# Fitting an antibody to an Actinopolymorpha ATPase

A tryptophan set in a helix is the most distinctive residue of this site on the target, a chromosome segregation ATPase from Actinopolymorpha. The binder is an antibody Fv.

Target sequence, possibly a single domain: MKAATPTGKAAVCARALAVQNSVGVLTAQDYTKVRNSQQNIAQVQKNLQSLQAVAPPEWKEQIAALSRAVSQLGKAIENLQGQATTAKAWQALGSAAEGVGKSTDNLRQSLSSTCPDLREGLAH

Starting binder: VH: EVQLQQSGAELARPGASVKLSCKASGYTYTADIMQWVKQRPGQGLEWIGAISLNIPFTRYIQNFKGKATLTADKSSSTAYMQLSSLASEDSAVYYCARLVFIDGDNFEEYWGQGTSVTVSS VL: DIVMTQSPASLSMAIGEKVTIRCITSTDAGGAVNWYQQKPGEPPKLLISEDGTLQPGVPSRFSSSGYGTDFVFTIENMLSEDVADYYCLQVRGPPATFGGGTKLEIK

Predicted complex (target, then binder):
Amino acid sequence: MKAATPTGKAAVCARALAVQNSVGVLTAQDYTKVRNSQQNIAQVQKNLQSLQAVAPPEWKEQIAALSRAVSQLGKAIENLQGQATTAKAWQALGSAAEGVGKSTDNLRQSLSSTCPDLREGLAH
Amino acid sequence: EVQLQQSGAELARPGASVKLSCKASGYTYTADIMQWVKQRPGQGLEWIGAISLNIPFTRYIQNFKGKATLTADKSSSTAYMQLSSLASEDSAVYYCARLVFIDGDNFEEYWGQGTSVTVSS
Amino acid sequence: DIVMTQSPASLSMAIGEKVTIRCITSTDAGGAVNWYQQKPGEPPKLLISEDGTLQPGVPSRFSSSGYGTDFVFTIENMLSEDVADYYCLQVRGPPATFGGGTKLEIK
């Protein structure tokens, strides 16, 4: 017996908002607290999987790109643990954080006509 | 051209607090890290800590034994250091130094001219 | 914290001579040591970054070597403009720590 799937714009936009909110939590945290970072990354990835399940095909690559950027950020945070003053560690973290920002903006732009409320959440 | 603009000299009484600023200008790079260094008169250099100006996270480095608190305003590319419970040993020149990343493993490091803090009894 | 022991504390050299300054870390710093020059009344200047990387605009007479705990900074053919204080900084582990400095003078 299939349960009714949330359909159309409402399902996509609700899950996109969850992604936006969890990325906001991830980008506001103190990365010296590695365990909290791992939890926040896992939450973003869970929300991206949920969005991927209902997203139209034309958005699936941008969702995957954000998922990859978030994974790269997680690796950069782990590399800072206990060894965090080298220039290479700072560079890797900066590059990964920029990647998350760019991928989030690309996804938001792709969804902006379908989910106009996302613009307000990211503009701040 | 990258420039750093540090706030002006501070004269303070023992027990007070001061907040120093260091504003970065020029392009924003992949990573933009502001470091702080202390130099007492006639003494060597002492590293205090560092904070990001453009990574969308707060600070990576702890404060200087409760004496220094580092913050940043990322929209203005300005780093701050608050020194609390001032004593005579806090009289020093405080430098900021900006570490910026150009490409791959290439970096540049730029220094401010320093802010003099004088604690008079 | 990683302790940096820098020697000598002062050094007098004639123009054209080779300058050698050493830094020893208390624990393994890998190649994560920077070298700075500071002239009177000026902020420090980064000359050499991690793994002996010479910074742009720094003359090739400056160099460094070392890995692990023992690091050496060298000026070939000292010039009068090289009169300054010199510092090593390890950046391997927080906090970063400076050596005590070396005052370089002309003999």

Every structure and every effect on binding described here comes from computation, not experiment. Binder residues are marked VH or VL and numbered sequentially along each chain; unmarked residues belong to the target. Each variant is built on and compared with the template, the best design so far.

## Variant 1

What does VH I55L, in CDR-H2, do?

Prediction: It comes out ahead and becomes the template. The starting design has no reliable placement, whereas the variant docks with VH L55 against L93. Moving the side chain's branch outward may suit this hydrophobic neighbor.

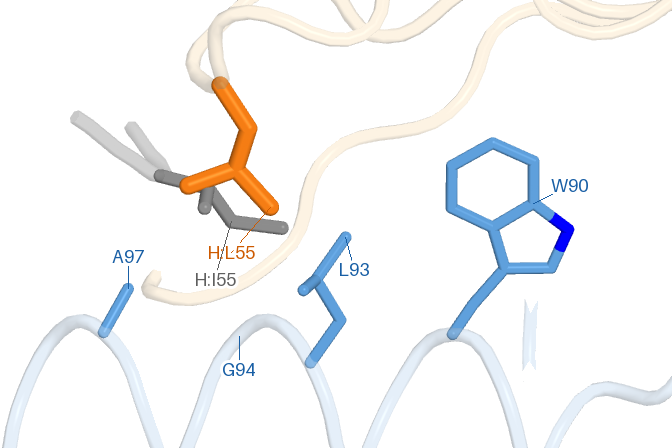
VH I55L, with the old side chain gray, the new one orange, and target W90, L93, G94 and A97 blue. These views use one predicted model apiece and draw its polar contacts as dashes; the discussion ignores those that don't recur across predictions.

## Variant 2

Does VL G93S, in CDR-L3, matter?

Prediction: The result is essentially level, and the template stays. Glycine grazes T85, and serine grazes Q83 as well, apparently too lightly to help.

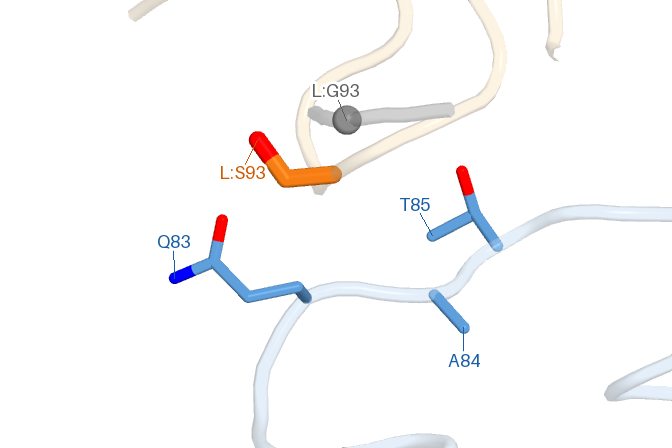
VL G93S beside target Q83, A84 and T85.

## Variant 3

How do VH T30K, VH P56W and VL D51A fare together?

Prediction: They bring a large predicted loss, with no dependable pose. In the template, VH T30 contacts G94 and S95, and VL D51 forms a salt bridge with K88. VH P56 lies against A28, Q29 and Y31, making a backbone hydrogen bond with Y31. Alanine cannot keep the bridge and tryptophan may crowd the loop, but neither effect is isolated.

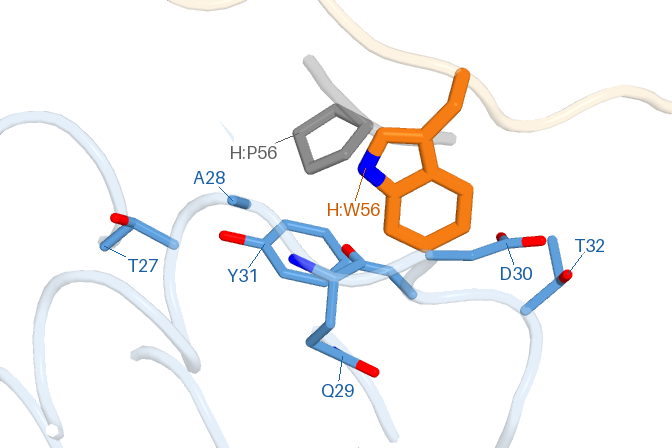
VH P56W overlaid on the template's pose, near target T27 through T32.

## Variant 4

What follows from VH F101V in CDR-H3?

Prediction: It is predicted to destabilize the complex. Phenylalanine covers A87, W90 and Q91 along the helix. Valine is probably too short to span them, and the variant's placement is uncertain.

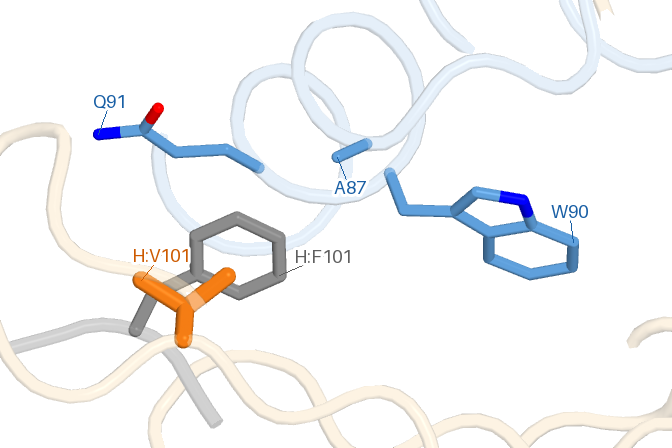
VH F101V with target A87, W90 and Q91.

## Variant 5

What happens with VH F57V, VH L99W and VL P95Y?

Prediction: This is a predicted gain, and all three are carried forward. VH V57 keeps Y31, L80 and W90 but gives up T32. Where VH L99 reached only A87, tryptophan also covers T86 and W90. VL Y95 brushes T85, whereas proline had no steady partner.

Elsewhere, VH R59 gains a hydrogen bond to the L80 backbone and the VL G93 backbone gains one to T85, while VL P94 loses its packing on A84. The broad indole plausibly helps, though credit belongs to the set.

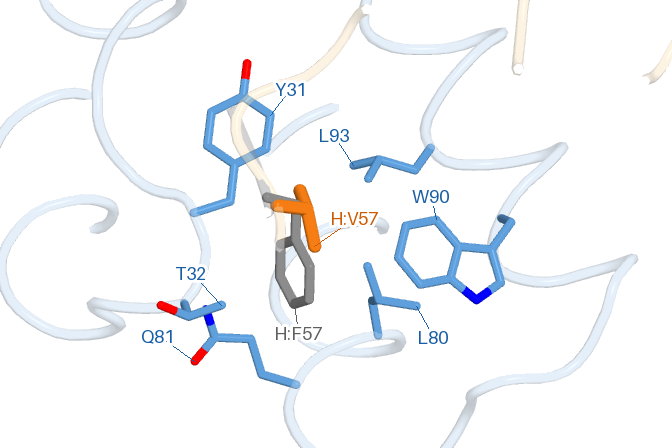
VH F57V among target Y31, T32, L80 and W90.

## Variant 6

How does the complex respond to VH I33L in CDR-H1?

Prediction: The variant comes out behind. Both isomers contact W90, but the surroundings change. VH F101 leaves W90, and hydrogen bonds from VH T30 to E98 and VL G93 to T85 disappear, although VH R59 gains contact with T32. Isoleucine's shape may better support the neighboring contacts.

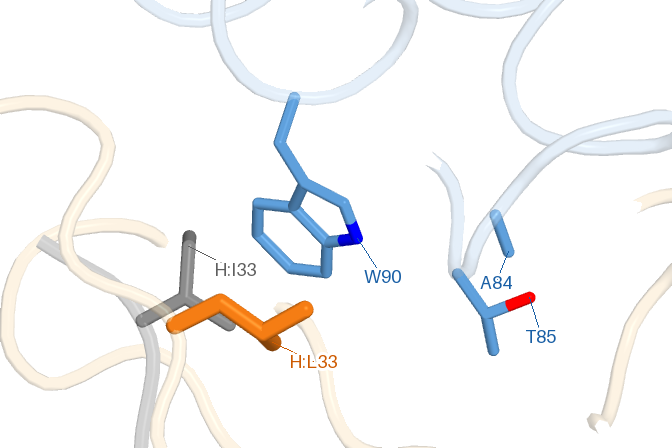
VH I33L near target A84, T85 and W90.

## Variant 7

What about VH I33F, VH F107V and VL Y95P?

Prediction: The trio falls far behind and has no settled pose. In the template, VH I33 meets W90, VH F107 meets A87 and VL Y95 skims T85. Crowding at W90 and poorer coverage of A87 are both possible causes.

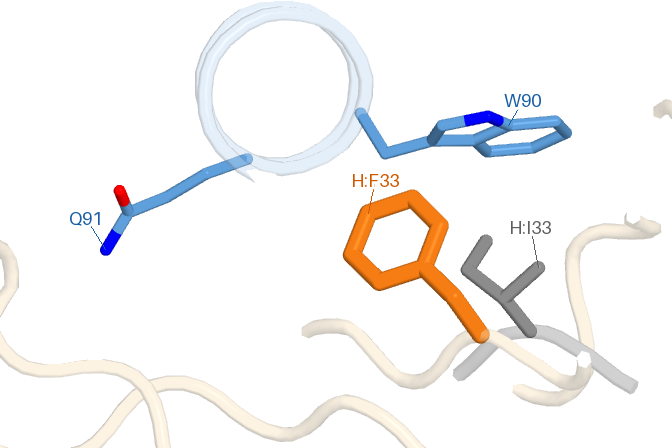
VH I33F beside target W90 and Q91.

## Variant 8

Where do VH S52W, VH V57K and VH W99Y lead?

Prediction: They are predicted to destabilize the complex greatly, leaving the docking unresolved. All three original residues border W90, the serine only lightly. Adding bulk and charge there while shrinking the ring that covers T86 and A87 may disrupt a close fit.

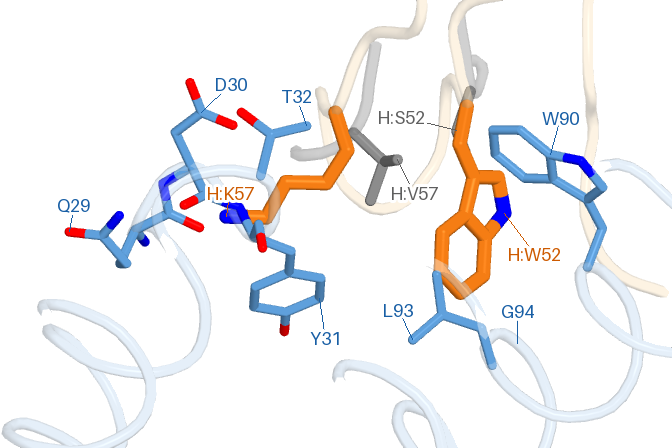
VH V57K and VH S52W laid onto the template's pose, with target Y31, T32, W90 and L93.

## Variant 9

What is the effect of VH R59S in CDR-H2?

Prediction: This single substitution gives a large predicted loss. Arginine lies against W90 and hydrogen-bonds to the L80 backbone. Serine probably lacks the reach for either job, and no reliable pose emerges.

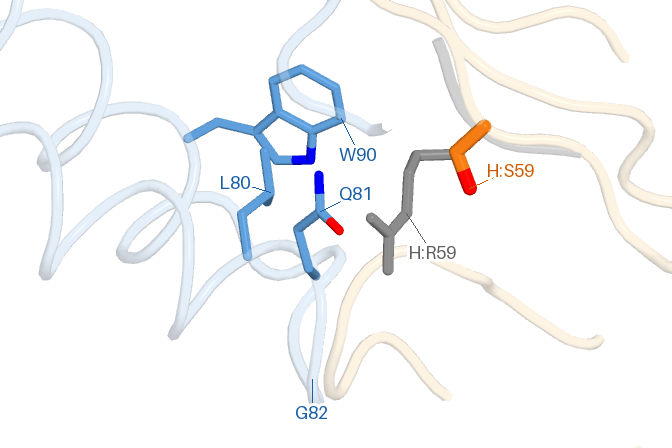
VH R59S superimposed on the template's pose, by target L80, Q81, G82 and W90.

## Variant 10

How do VH I33P, VL E50L and VL P94Y compare with the template?

Prediction: They come out far behind, without a trustworthy placement. Beforehand, VH I33 rests on W90, VL E50 rests on T86, and VL P94 skims Q81 and Q83 through T85. A new proline could distort CDR-H1, or tyrosine could crowd the target loop; the causes cannot be separated.

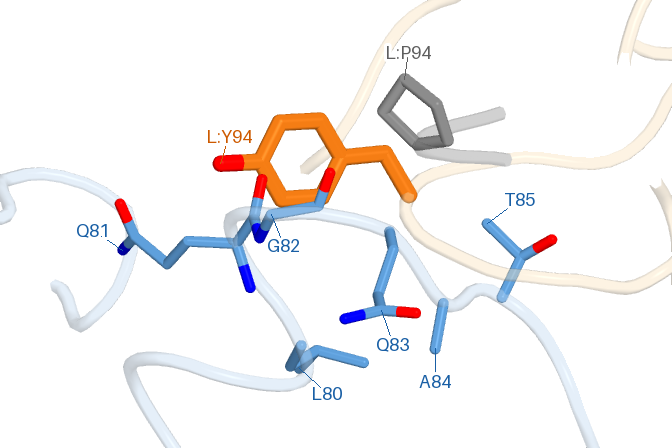
VL P94Y overlaid on the template's pose, along target L80 through T85.

## Variant 11

What do VH T30L, VH L55N and VL A32L change?

Prediction: A large predicted loss follows, and the pose is uncertain. Leucine lacks the hydroxyl of VH T30, a residue that contacts G94 and hydrogen-bonds to E98. Asparagine offers L93 a polar partner in place of a hydrophobic one. VL A32 just reaches T86, where extra bulk may not fit. Any of these could contribute.

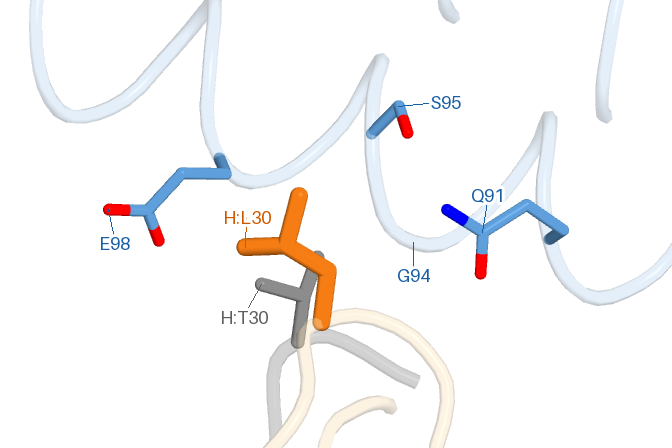
VH T30L with target Q91, G94, S95 and E98.

## Variant 12

Does VL R92K, in CDR-L3, shift the balance?

Prediction: It roughly ties, so arginine stays. Faint contacts from Q83 through T86 give way to firmer packing on Q83. With the positive charge conserved, the trade appears even.

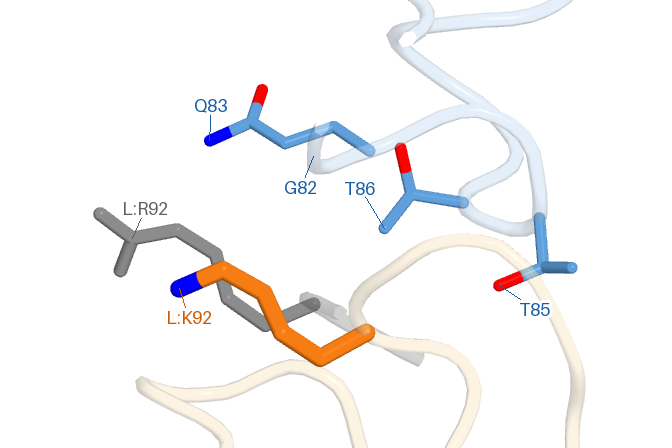
VL R92K near target G82, Q83, T85 and T86.

## Variant 13

What results from VH D105Q, VL V91I and VL P94M?

Prediction: The combination is predicted to destabilize the complex severely, with no convincing pose. VH D105 and VL P94 make only glancing contacts, but VL V91 sits against T85 and T86 and hydrogen-bonds to both through its backbone. Larger CDR-L3 side chains might disturb that close approach.

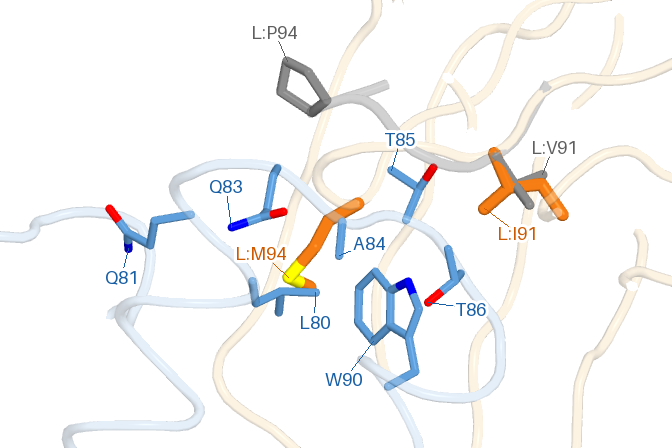
VL P94M and VL V91I laid onto the template's pose, by target Q81, A84, T85 and T86.

## Variant 14

How does VL E50I, in CDR-L2, fare?

Prediction: It comes out behind. Glutamate leans on T86, whereas isoleucine finds no lasting contact, and VH W99 loses its packing on W90. A flexible polar side chain may suit this threonine-bearing edge better.

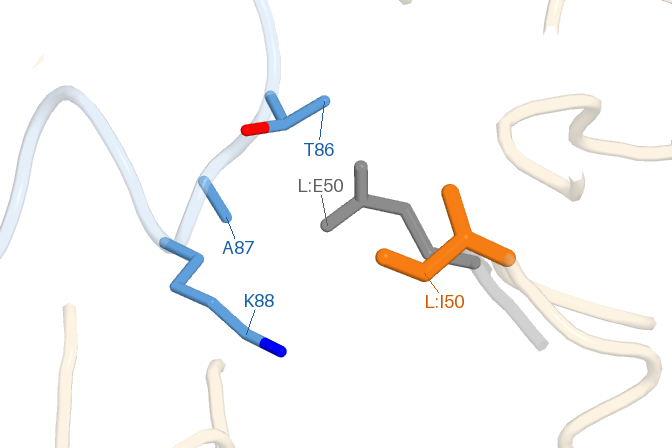
VL E50I beside target T86, A87 and K88.

## Variant 15

What do VH A50E, VH V57A and VH G104E do together?

Prediction: They are predicted to stabilize the complex, and all enter the template. VH A50 hardly reached W90; glutamate hydrogen-bonds to it and packs against both it and T85. VH A57 retains W90 but releases Y31 and L80. VH E104 keeps glycine's backbone hydrogen bond to Q91.

The VH D103 backbone also bonds to Q91, and VH R59 meets T32. VH F101 slips off W90, while VH T30 and VL G93 lose their bonds to E98 and T85. A carboxylate accepting from the indole NH could explain the gain, but is not tested alone.

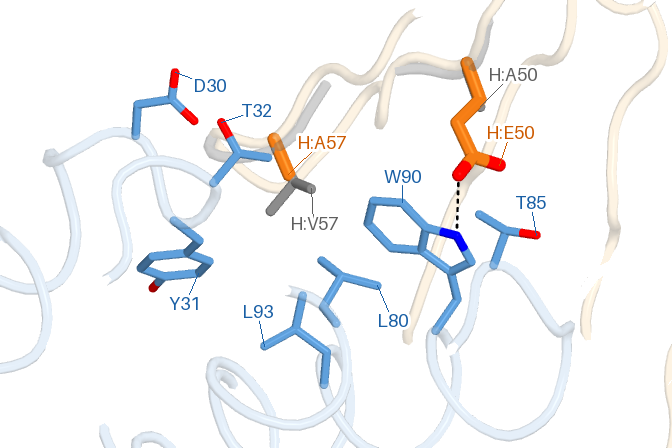
VH V57A and VH A50E with target Y31, L80, T85 and W90.

## Variant 16

What does VH I33L do on this template?

Prediction: It is again a predicted loss. Leucine still meets W90, but VH T30 loses contact with G94. The same outcome in two settings suggests that shape matters here as well as hydrophobicity.

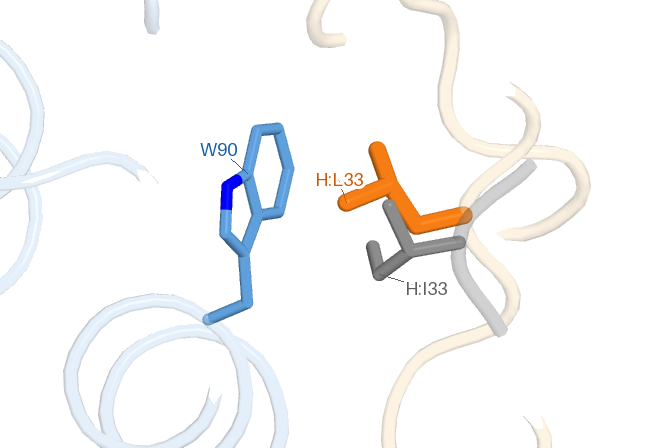
VH I33L next to target W90.

## Variant 17

What comes of VL Y95T in CDR-L3?

Prediction: It comes out ahead and is kept. Tyrosine brushed T85 and threonine has no steady target contact, so the benefit is probably indirect. VL A32 now packs against T85, while VH W99 ceases to. VL E50 trades packing on T86 for a hydrogen bond to T85, and a VL V91 backbone bond moves from T85 to T86.

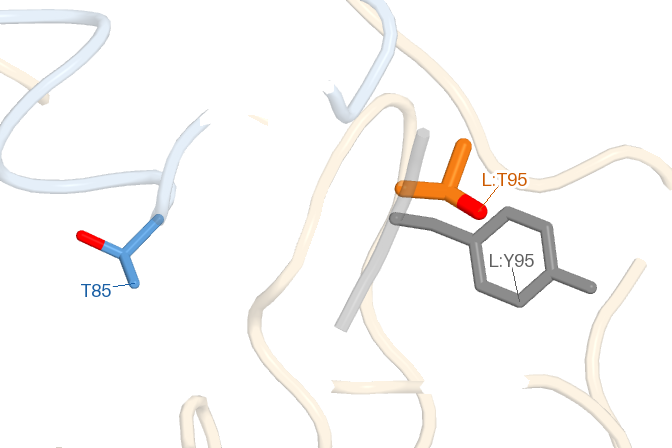
VL Y95T near target T85.

## What this target wants

Variant 17 is the best design, far ahead of the start in the prediction, with moderate confidence in its modelled interface. It carries VH A50E, VH I55L, VH F57A, VH L99W, VH G104E and VL P95T.

Final binder: VH: EVQLQQSGAELARPGASVKLSCKASGYTYTADIMQWVKQRPGQGLEWIGEISLNLPATRYIQNFKGKATLTADKSSSTAYMQLSSLASEDSAVYYCARWVFIDEDNFEEYWGQGTSVTVSS VL: DIVMTQSPASLSMAIGEKVTIRCITSTDAGGAVNWYQQKPGEPPKLLISEDGTLQPGVPSRFSSSGYGTDFVFTIENMLSEDVADYYCLQVRGPTATFGGGTKLEIK

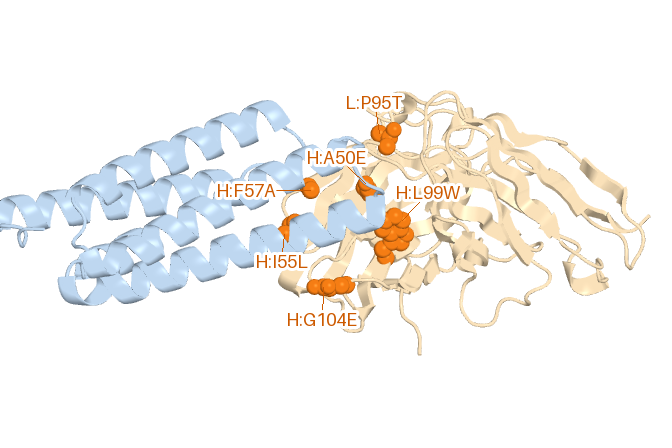
The final complex, with the target pale blue, the binder pale orange, and side chains that differ from the start as orange spheres.

The predictions favor enclosing W90 with isoleucine at VH 33, small residues at VH 52 and 57, a hydrogen-bonding glutamate at VH 50, and an arginine at VH 59 that also reaches the L80 backbone. Along the helix, they favor aromatics at VH 99, 101 and 107 over A87, and leucine at VH 55 against L93. Binder backbone hydrogen bonds to Y31, T32, T86 and Q91 complete the interface, along with polar VL E50 at T85. Threonine is preferred to tyrosine at VL 95, while VL 92 and 93 tolerate the modest changes tried.

Single substitutions argue against shortening VH R59 or VH F101, placing leucine at VH 33, or placing isoleucine at VL 50. Added bulk at VH 52, VH 56 or VL 94 also looks unfavorable, though that evidence comes only from combined substitutions.